The target is the PqqD family peptide modification chaperone from Allosaccharopolyspora coralli.

Target sequence: MKVNLCRHVTHSAFPDGSAVLLDGKAGRYWQLNETGNLMLKHLLSGQSATETARLMGSELPVSPAQLEHDLAILITQLESANLVRRKK

Starting antibody Fv, numbered sequentially along each chain: VH: QVQLVESGGGVVQPGRSLRLSCAASGFTFSDVFMHWVRQAPGKGLEWVAVIFQNDDAKSYIESVKGRFTISRDNSKNTLYLQMNSLRVEDTAVYYCALFRVSSGFSIENWGQGTLVTVSS VL: DVVMTQSPLSLAVTLGQPASISCRSTQSLVNNNGNTLLNWFQQRPGQSPRRLIYKVSNRASGVPDRFSGSESGTDFTLKISRVEAEDVGLYYCMQSVQFPYTFGQGTKVEIK

Co-folded model of the target and the binder:
Amino acid sequence: MKVNLCRHVTHSAFPDGSAVLLDGKAGRYWQLNETGNLMLKHLLSGQSATETARLMGSELPVSPAQLEHDLAILITQLESANLVRRKK
Amino acid sequence: QVQLVESGGGVVQPGRSLRLSCAASGFTFSDVFMHWVRQAPGKGLEWVAVIFQNDDAKSYIESVKGRFTISRDNSKNTLYLQMNSLRVEDTAVYYCALFRVSSGFSIENWGQGTLVTVSS
Amino acid sequence: DVVMTQSPLSLAVTLGQPASISCRSTQSLVNNNGNTLLNWFQQRPGQSPRRLIYKVSNRASGVPDRFSGSESGTDFTLKISRVEAEDVGLYYCMQSVQFPYTFGQGTKVEIK
Repeated sequence: MKVNLCRHVTHSAFPDGSAVLLDGKAGRYWQLNETGNLMLKHLLSGQSATETARLMGSELPVSPAQLEHDLAILITQLESANLVRRKK
Repeated sequence: QVQLVESGGGVVQPGRSLRLSCAASGFTFSDVFMHWVRQAPGKGLEWVAVIFQNDDAKSYIESVKGRFTISRDNSKNTLYLQMNSLRVEDTAVYYCALFRVSSGFSIENWGQGTLVTVSS
Repeated sequence: DVVMTQSPLSLAVTLGQPASISCRSTQSLVNNNGNTLLNWFQQRPGQSPRRLIYKVSNRASGVPDRFSGSESGTDFTLKISRVEAEDVGLYYCMQSVQFPYTFGQGTKVEIK
């Protein structure tokens, strides 16, 4: 599953690896920690959730299965908040 | 030591323009969001505008949209507010403000302010 | 827009006595992380504002422990346990959960 940012959303990253998504319509931020931001960056570059989990699992002390679970939760949360949409 | 120093205020007639500057030092300017906040004489604080780390994301209060432009030059560590079509109700002290997401998602530091008086 | 309402707008306090300032929001100030983005600022006479409290109850660096903040739903309180002469000035609450960011009207604290 691949995702894009909705048109009204701006992604801003910080030196500590965290980020915010600005919802330009609502005027509100969605805060992402370092891991969540890394997940999102992989997905926005066109990687699938499965491939993202495998790539991150090779770099982090977290299993690819746990990462794939966390990715699914993140995608659901961001879709529900109208911040991302699925790419067909 | 964080320092924010505003300049460019003055007395102008309605309909004229002013450009405010805020010189920043003591932190990595390109890492933060910058804001303008104003305070009319004897009145409370009013948020005016924000600019993200680049010029690609900005927001304003409704009363200044189309008239004011926030911008920044990260190579000079300087924030700007271009104020066109000034009105008497724009009379205020204008503060430059540093905002950090990692430091409480709040305004962390304020400048000394620069006075703009719009008067016939 | 989120409206922030302070009370009282003016407060005269005897030196060494407690002071309490209320701020009410028209909506929740909770973000996606569960943090409540309510801030307090102090503006001494003739000075620019300074940050006192962020996220309801966290004191900014250099702020004395006589300042404290609390919440109940959308009602927020700034307390000064023992007012000192240097505490004279204006106090503002501010929400930073959504644009436009909005301040309360301010509360003037004076020594009587």

All structures and outcomes here are computed predictions, and none has been measured.

The first design makes the light-chain change N32Q in CDR-L1, and it is predicted to bind more weakly than the starting antibody, our initial reference. Asn32 rests against target Trp30 and hydrogen bonds to the backbone of target Gln31. Glutamine keeps the packing but loses the bond, while light-chain Asn33 switches from the side chain of target Gln31 to its backbone. The extra methylene probably carries the amide past its partner.

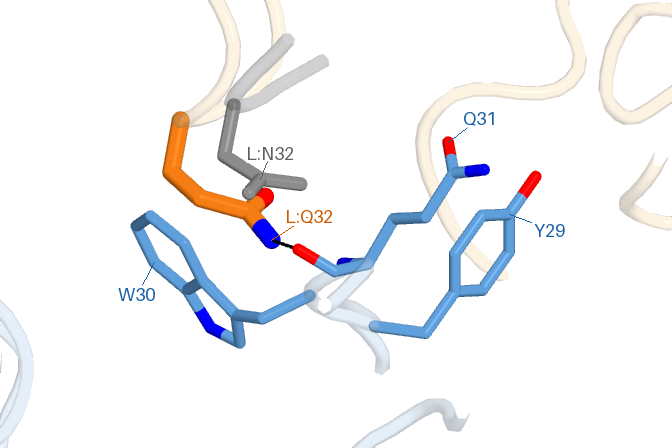
Light-chain N32Q near target Tyr29, Trp30 and Gln31, with the old side chain gray, the new one orange and the target residues blue. These views use one predicted model apiece and draw its polar contacts as dashes; the description keeps to bonds found in a majority of the models.

Heavy-chain F105G with light-chain F99R+Y101S underperforms in silico. Glycine gives up the packing of heavy-chain Phe105 on target Tyr29 and Gln31. Light-chain Arg99 still meets target Leu22 and keeps the backbone hydrogen bond to Gly27, but no longer lies against Tyr29, and light-chain Ser101 loses a glancing contact with that same ring. Removing aromatic neighbors from target Tyr29 is a plausible cause, though the changes cannot be judged separately.

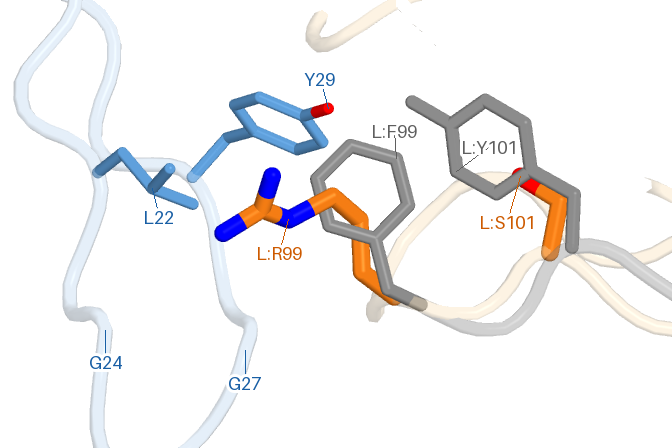
Light-chain F99R+Y101S with target Leu22, Gly24, Gly27 and Tyr29.

For heavy-chain D31E+F52L with light-chain N32S, the predicted effect is negative. Heavy-chain Glu31 preserves the contact with target Pro15, and light-chain Ser32 reproduces the packing and hydrogen bond of asparagine. Heavy-chain Leu52, however, reaches only target Leu22, where phenylalanine also covers Ser12 and Tyr29. Some contacts form nearby, but the backbone bond from light-chain Val30 to target Arg28 disappears. Which change is responsible remains open.

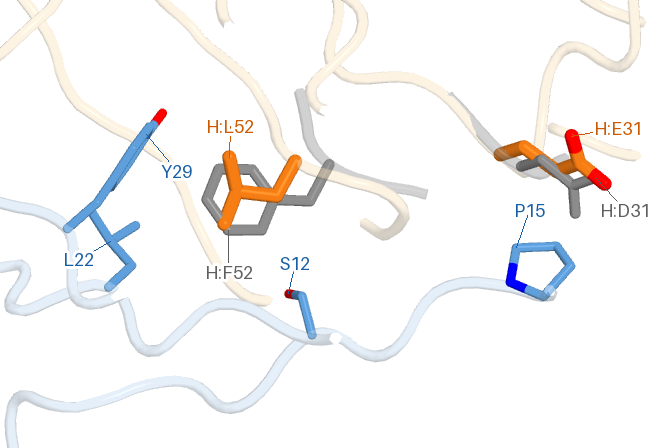
Heavy-chain D31E+F52L with target Ser12, Pro15, Leu22 and Tyr29.

The design with heavy-chain A57S, in CDR-H2, is predicted to bind more weakly. Alanine and serine both merely graze target Thr10, so the contacts do not explain the result.

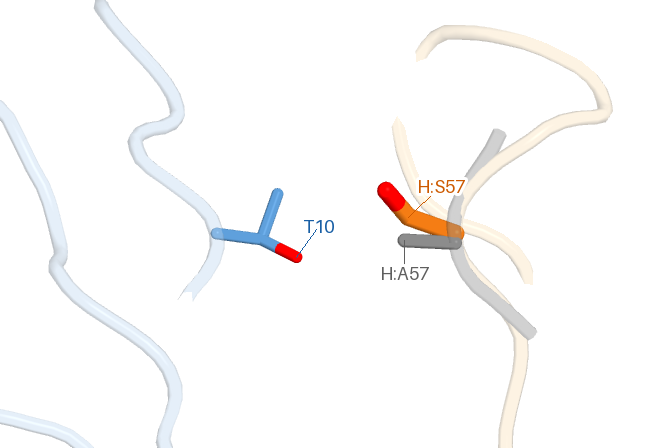
Heavy-chain A57S beside target Thr10.

Light-chain V30Q has an essentially neutral predicted effect and is not kept. This CDR-L1 residue hydrogen bonds to target Arg28 through its backbone, which glutamine supplies just as valine does. That may be why the side chain matters little.

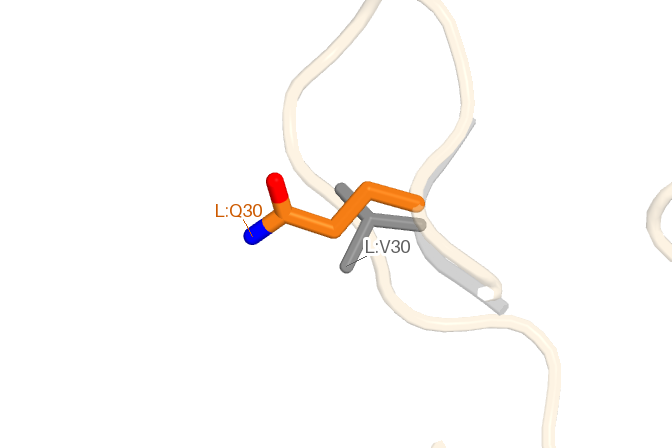
Light-chain V30Q, with no target residue close enough to draw.

With light-chain N32W, the predicted effect is strongly negative. The complex has no reliable predicted arrangement, so new contacts cannot be assigned. A bulky indole presumably fits poorly where the small amide sits against target Trp30 and the Gln31 backbone.

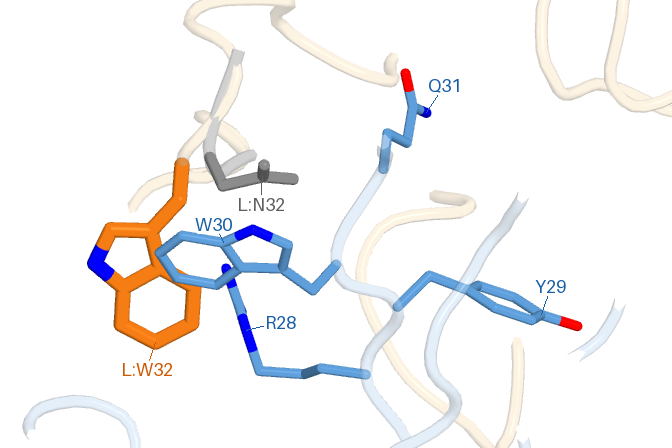
Light-chain N32W laid onto the reference pose, with target Arg28, Tyr29, Trp30 and Gln31.

Heavy-chain S103G outperforms the reference in silico. Neither serine nor glycine makes lasting contact with the target from this CDR-H3 position, so direct interactions offer no explanation. Glycine permits backbone angles that other residues disfavor, and it might help the loop seat heavy-chain Val101 and Phe105. This design becomes the reference.

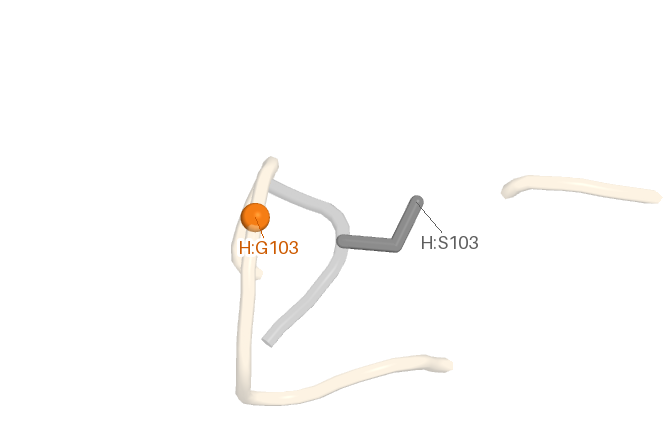
Heavy-chain S103G, with no target residue close enough to draw.

Adding light-chain N32L gives a design predicted to bind far more weakly. Leucine touches target Trp30 and also Ala81, but its hydrocarbon side chain cannot hydrogen bond to the Gln31 backbone. Light-chain Asn33 shifts to that backbone, as it does with N32Q, and heavy-chain Val101 trades target Val20 for Gln31. Extra nonpolar contact appears to be a poor exchange for a well-placed hydrogen bond.

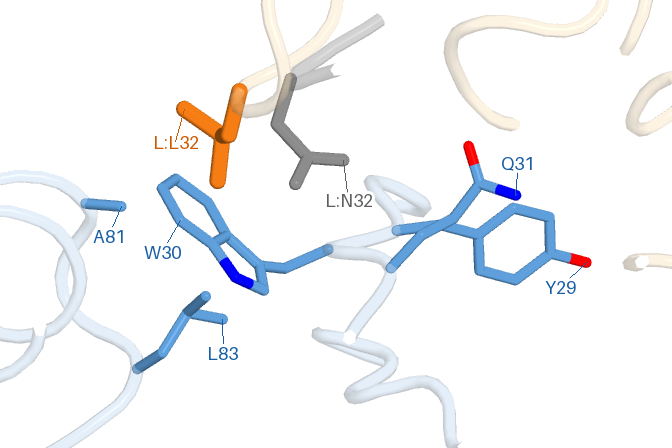
Light-chain N32L with target Tyr29, Trp30, Gln31, Ala81 and Leu83.

Heavy-chain V101I with light-chain Q98E+Y101T roughly matches the reference in silico and is not kept. Heavy-chain Ile101 covers target Phe14 and Val20 as valine does. In CDR-L3, Glu98 replaces a hydrogen bond to target Arg28 with a salt bridge, while Thr101 loses the packing and hydrogen bond that light-chain Tyr101 makes with target Tyr29 in the current reference. A gain and a loss may cancel, or each change may matter little.

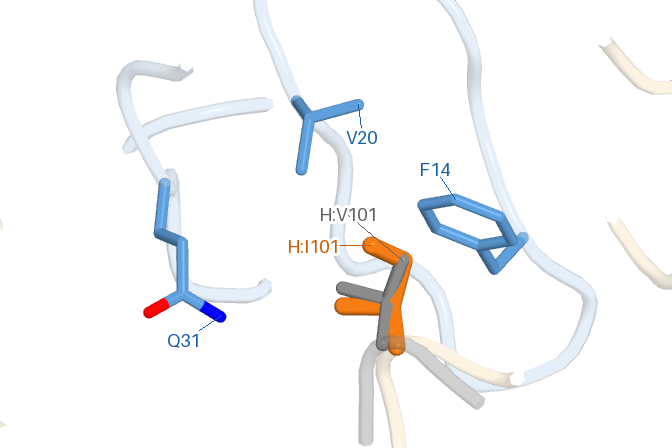
Heavy-chain V101I with target Phe14, Val20 and Gln31.

The predicted effect of heavy-chain F52P+F105Y with light-chain N32D is strongly negative. No dependable pose emerges, and each change has a possible cost. Proline removes an aromatic ring and constrains CDR-H2, tyrosine adds a hydroxyl to a packed site, and aspartate cannot donate a side-chain hydrogen bond as asparagine can.

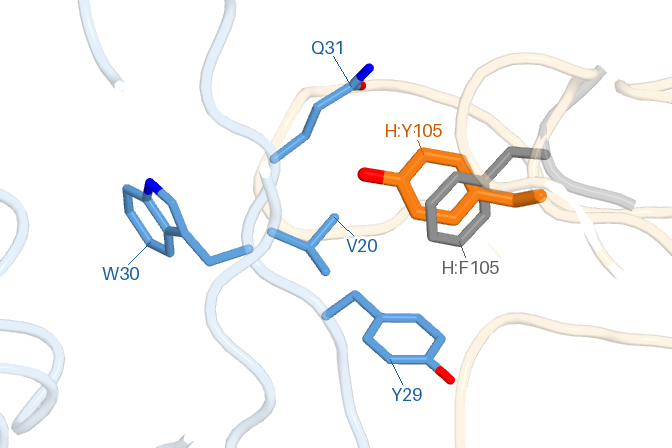
Heavy-chain F105Y with target Val20, Tyr29, Trp30 and Gln31.

Light-chain N32E underperforms by a wide margin in silico, and the antibody cannot be placed on the target with confidence. Glutamate is longer than asparagine and negatively charged, both likely drawbacks so close to the backbone of target Gln31.

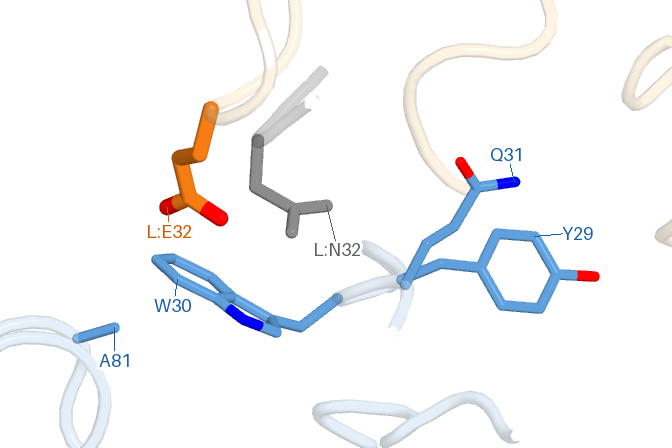
Light-chain N32E laid onto the reference pose, with target Tyr29, Trp30, Gln31 and Ala81.

The design with light-chain N32T is predicted to bind much more weakly, and its pose is too uncertain to interpret. Threonine is small and polar, so those properties alone seem insufficient. Its branched shape may keep it from meeting target Trp30 and the Gln31 backbone as asparagine does.

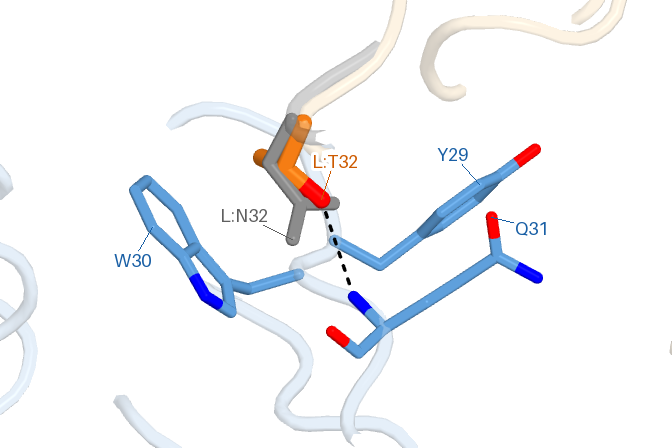
Light-chain N32T with target Tyr29, Trp30 and Gln31.

On its own, heavy-chain F52L leaves predicted binding about the same, and the reference stands. Leucine retains target Leu22 and gives up Ser12 and Tyr29, suggesting that phenylalanine gains little from touching those two. The earlier loss with heavy-chain D31E+F52L and light-chain N32S may therefore stem from the other changes or their combination, although that design lacks heavy-chain Gly103.

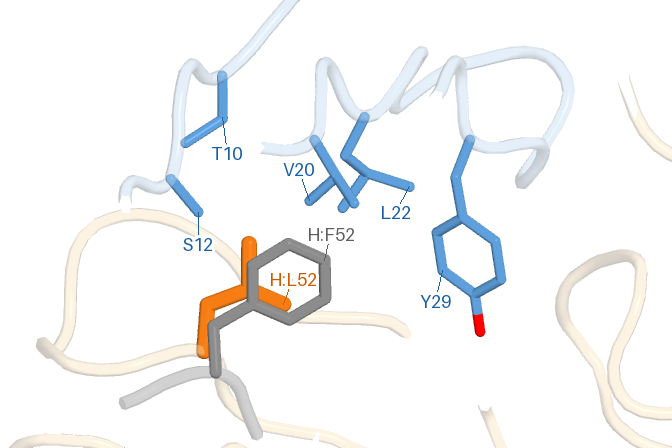
Heavy-chain F52L with target Thr10, Ser12, Val20, Leu22 and Tyr29.

Combining heavy-chain F105Y with light-chain N31Q+F99L has a large negative predicted effect. Heavy-chain Tyr105 keeps the contacts of phenylalanine and adds target Val20. Light-chain Asn31 hydrogen bonds to target Gln31, whereas its longer replacement only leans against it. Light-chain Leu99 holds target Gly27 and Tyr29 but loses Leu22. These losses may be responsible, yet the new hydroxyl cannot be excluded, since both designs containing F105Y fare very poorly.

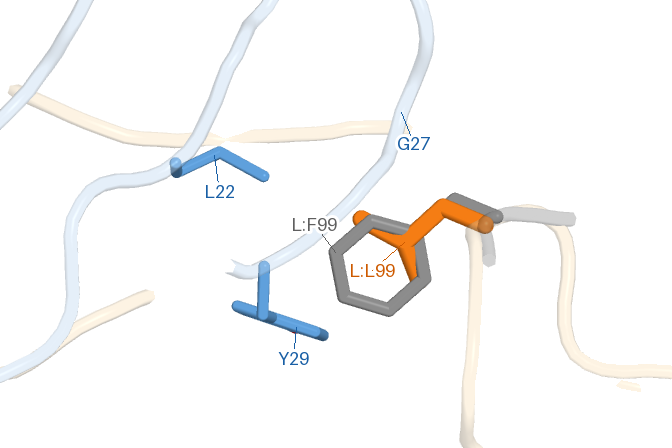
Light-chain F99L with target Leu22, Gly27 and Tyr29.

The design with heavy-chain F99E+V101F+F105P, all in CDR-H3, is predicted to bind more tightly. Phe101 extends beyond valine's partners, target Phe14 and Val20, to reach Tyr29 and Gln31. Pro105 maintains packing against target Tyr29 and Gln31, while position 99 has no stable target contact before or after. The hydrogen bonds from light-chain Val30 and Gln98 to target Arg28 drop out. A larger ring on the hydrophobic patch and a stiffer loop could explain the gain, but no change is isolated. All three enter the reference.

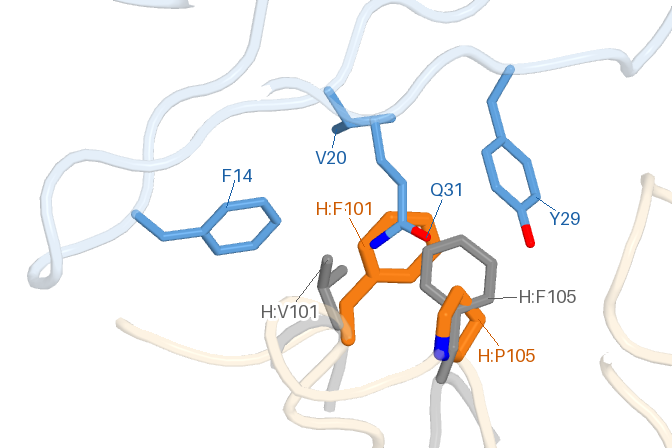
Heavy-chain V101F+F105P with target Phe14, Val20, Tyr29 and Gln31.

For heavy-chain F52H, the predicted effect is positive. In the reference, Phe52 lies against target Ser12, Val20 and Leu22. Histidine packs against target Leu22 and Tyr29 and hydrogen bonds to Ser12 and Tyr29. Nearby, heavy-chain Phe33 gains contact with target Ser12, Val20 and Tyr29, although some packing on Phe14 and Gln31 is lost elsewhere. Since leucine is neutral here in an earlier background, the benefit probably comes from a polar ring pairing with the target's hydroxyls rather than from smaller size. The change is carried forward.

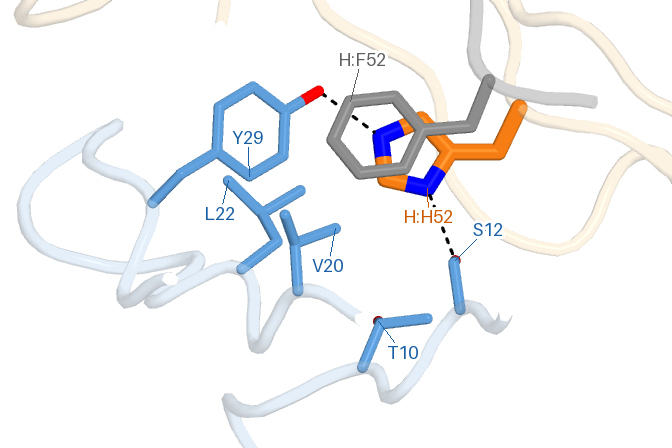
Heavy-chain F52H with target Thr10, Ser12, Val20, Leu22 and Tyr29.

Light-chain Y101G greatly underperforms this reference in silico and is discarded. Here the tyrosine only brushes target Tyr29, yet with glycine in its place, heavy-chain Phe33, His52 and Pro105 all lose their packing on that residue. The ring may brace its neighbors. Threonine is tolerated here in an earlier combination, so the need may be for some supporting bulk, or may depend on the remodeled heavy chain.

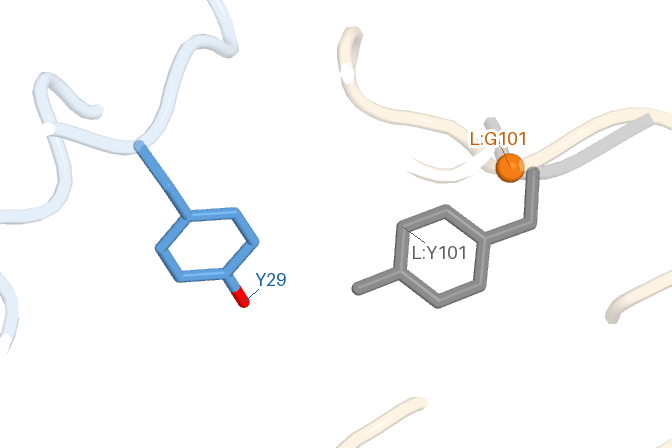
Light-chain Y101G beside target Tyr29.

The best design overall carries heavy-chain F52H+F99E+V101F+S103G+F105P and the original light chain. It is predicted to bind much more tightly than the starting antibody. Its interface is modeled with confidence and again includes the hydrogen bonds from light-chain Val30 and Gln98 to target Arg28.

Final sequence: VH: QVQLVESGGGVVQPGRSLRLSCAASGFTFSDVFMHWVRQAPGKGLEWVAVIHQNDDAKSYIESVKGRFTISRDNSKNTLYLQMNSLRVEDTAVYYCALERFSGGPSIENWGQGTLVTVSS VL: DVVMTQSPLSLAVTLGQPASISCRSTQSLVNNNGNTLLNWFQQRPGQSPRRLIYKVSNRASGVPDRFSGSESGTDFTLKISRVEAEDVGLYYCMQSVQFPYTFGQGTKVEIK

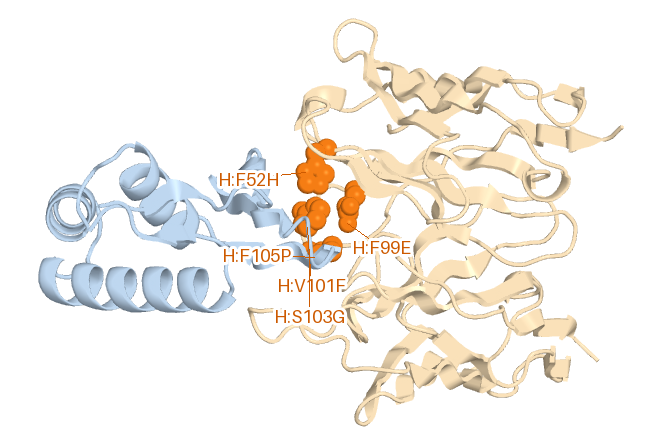
The whole final complex, with the target pale blue, the binder pale orange and the side chains that differ from the start as orange spheres.

The predictions favor a binder that covers the strand surface formed by target Phe14, Val20, Leu22 and Tyr29 with rings: heavy-chain Phe33, Phe101 and Pro105, and light-chain Phe99, apparently supported by light-chain Tyr101. Beside the hydroxyls of target Ser12 and Tyr29, they prefer a hydrogen-bonding histidine at heavy-chain position 52. In CDR-H3 they favor Gly103, along with Glu99, Phe101 and Pro105 as a set.

Around this core, they favor polar groups of just the right reach: light-chain Asn32 and Asn31 at target Gln31, heavy-chain Gln53 at the backbone of target Ala13, and light-chain Gln98, or perhaps glutamate, at target Arg28. They disfavor longer, branched, charged or hydrophobic replacements for light-chain Asn32, and changes that strip away the side chains surrounding target Tyr29.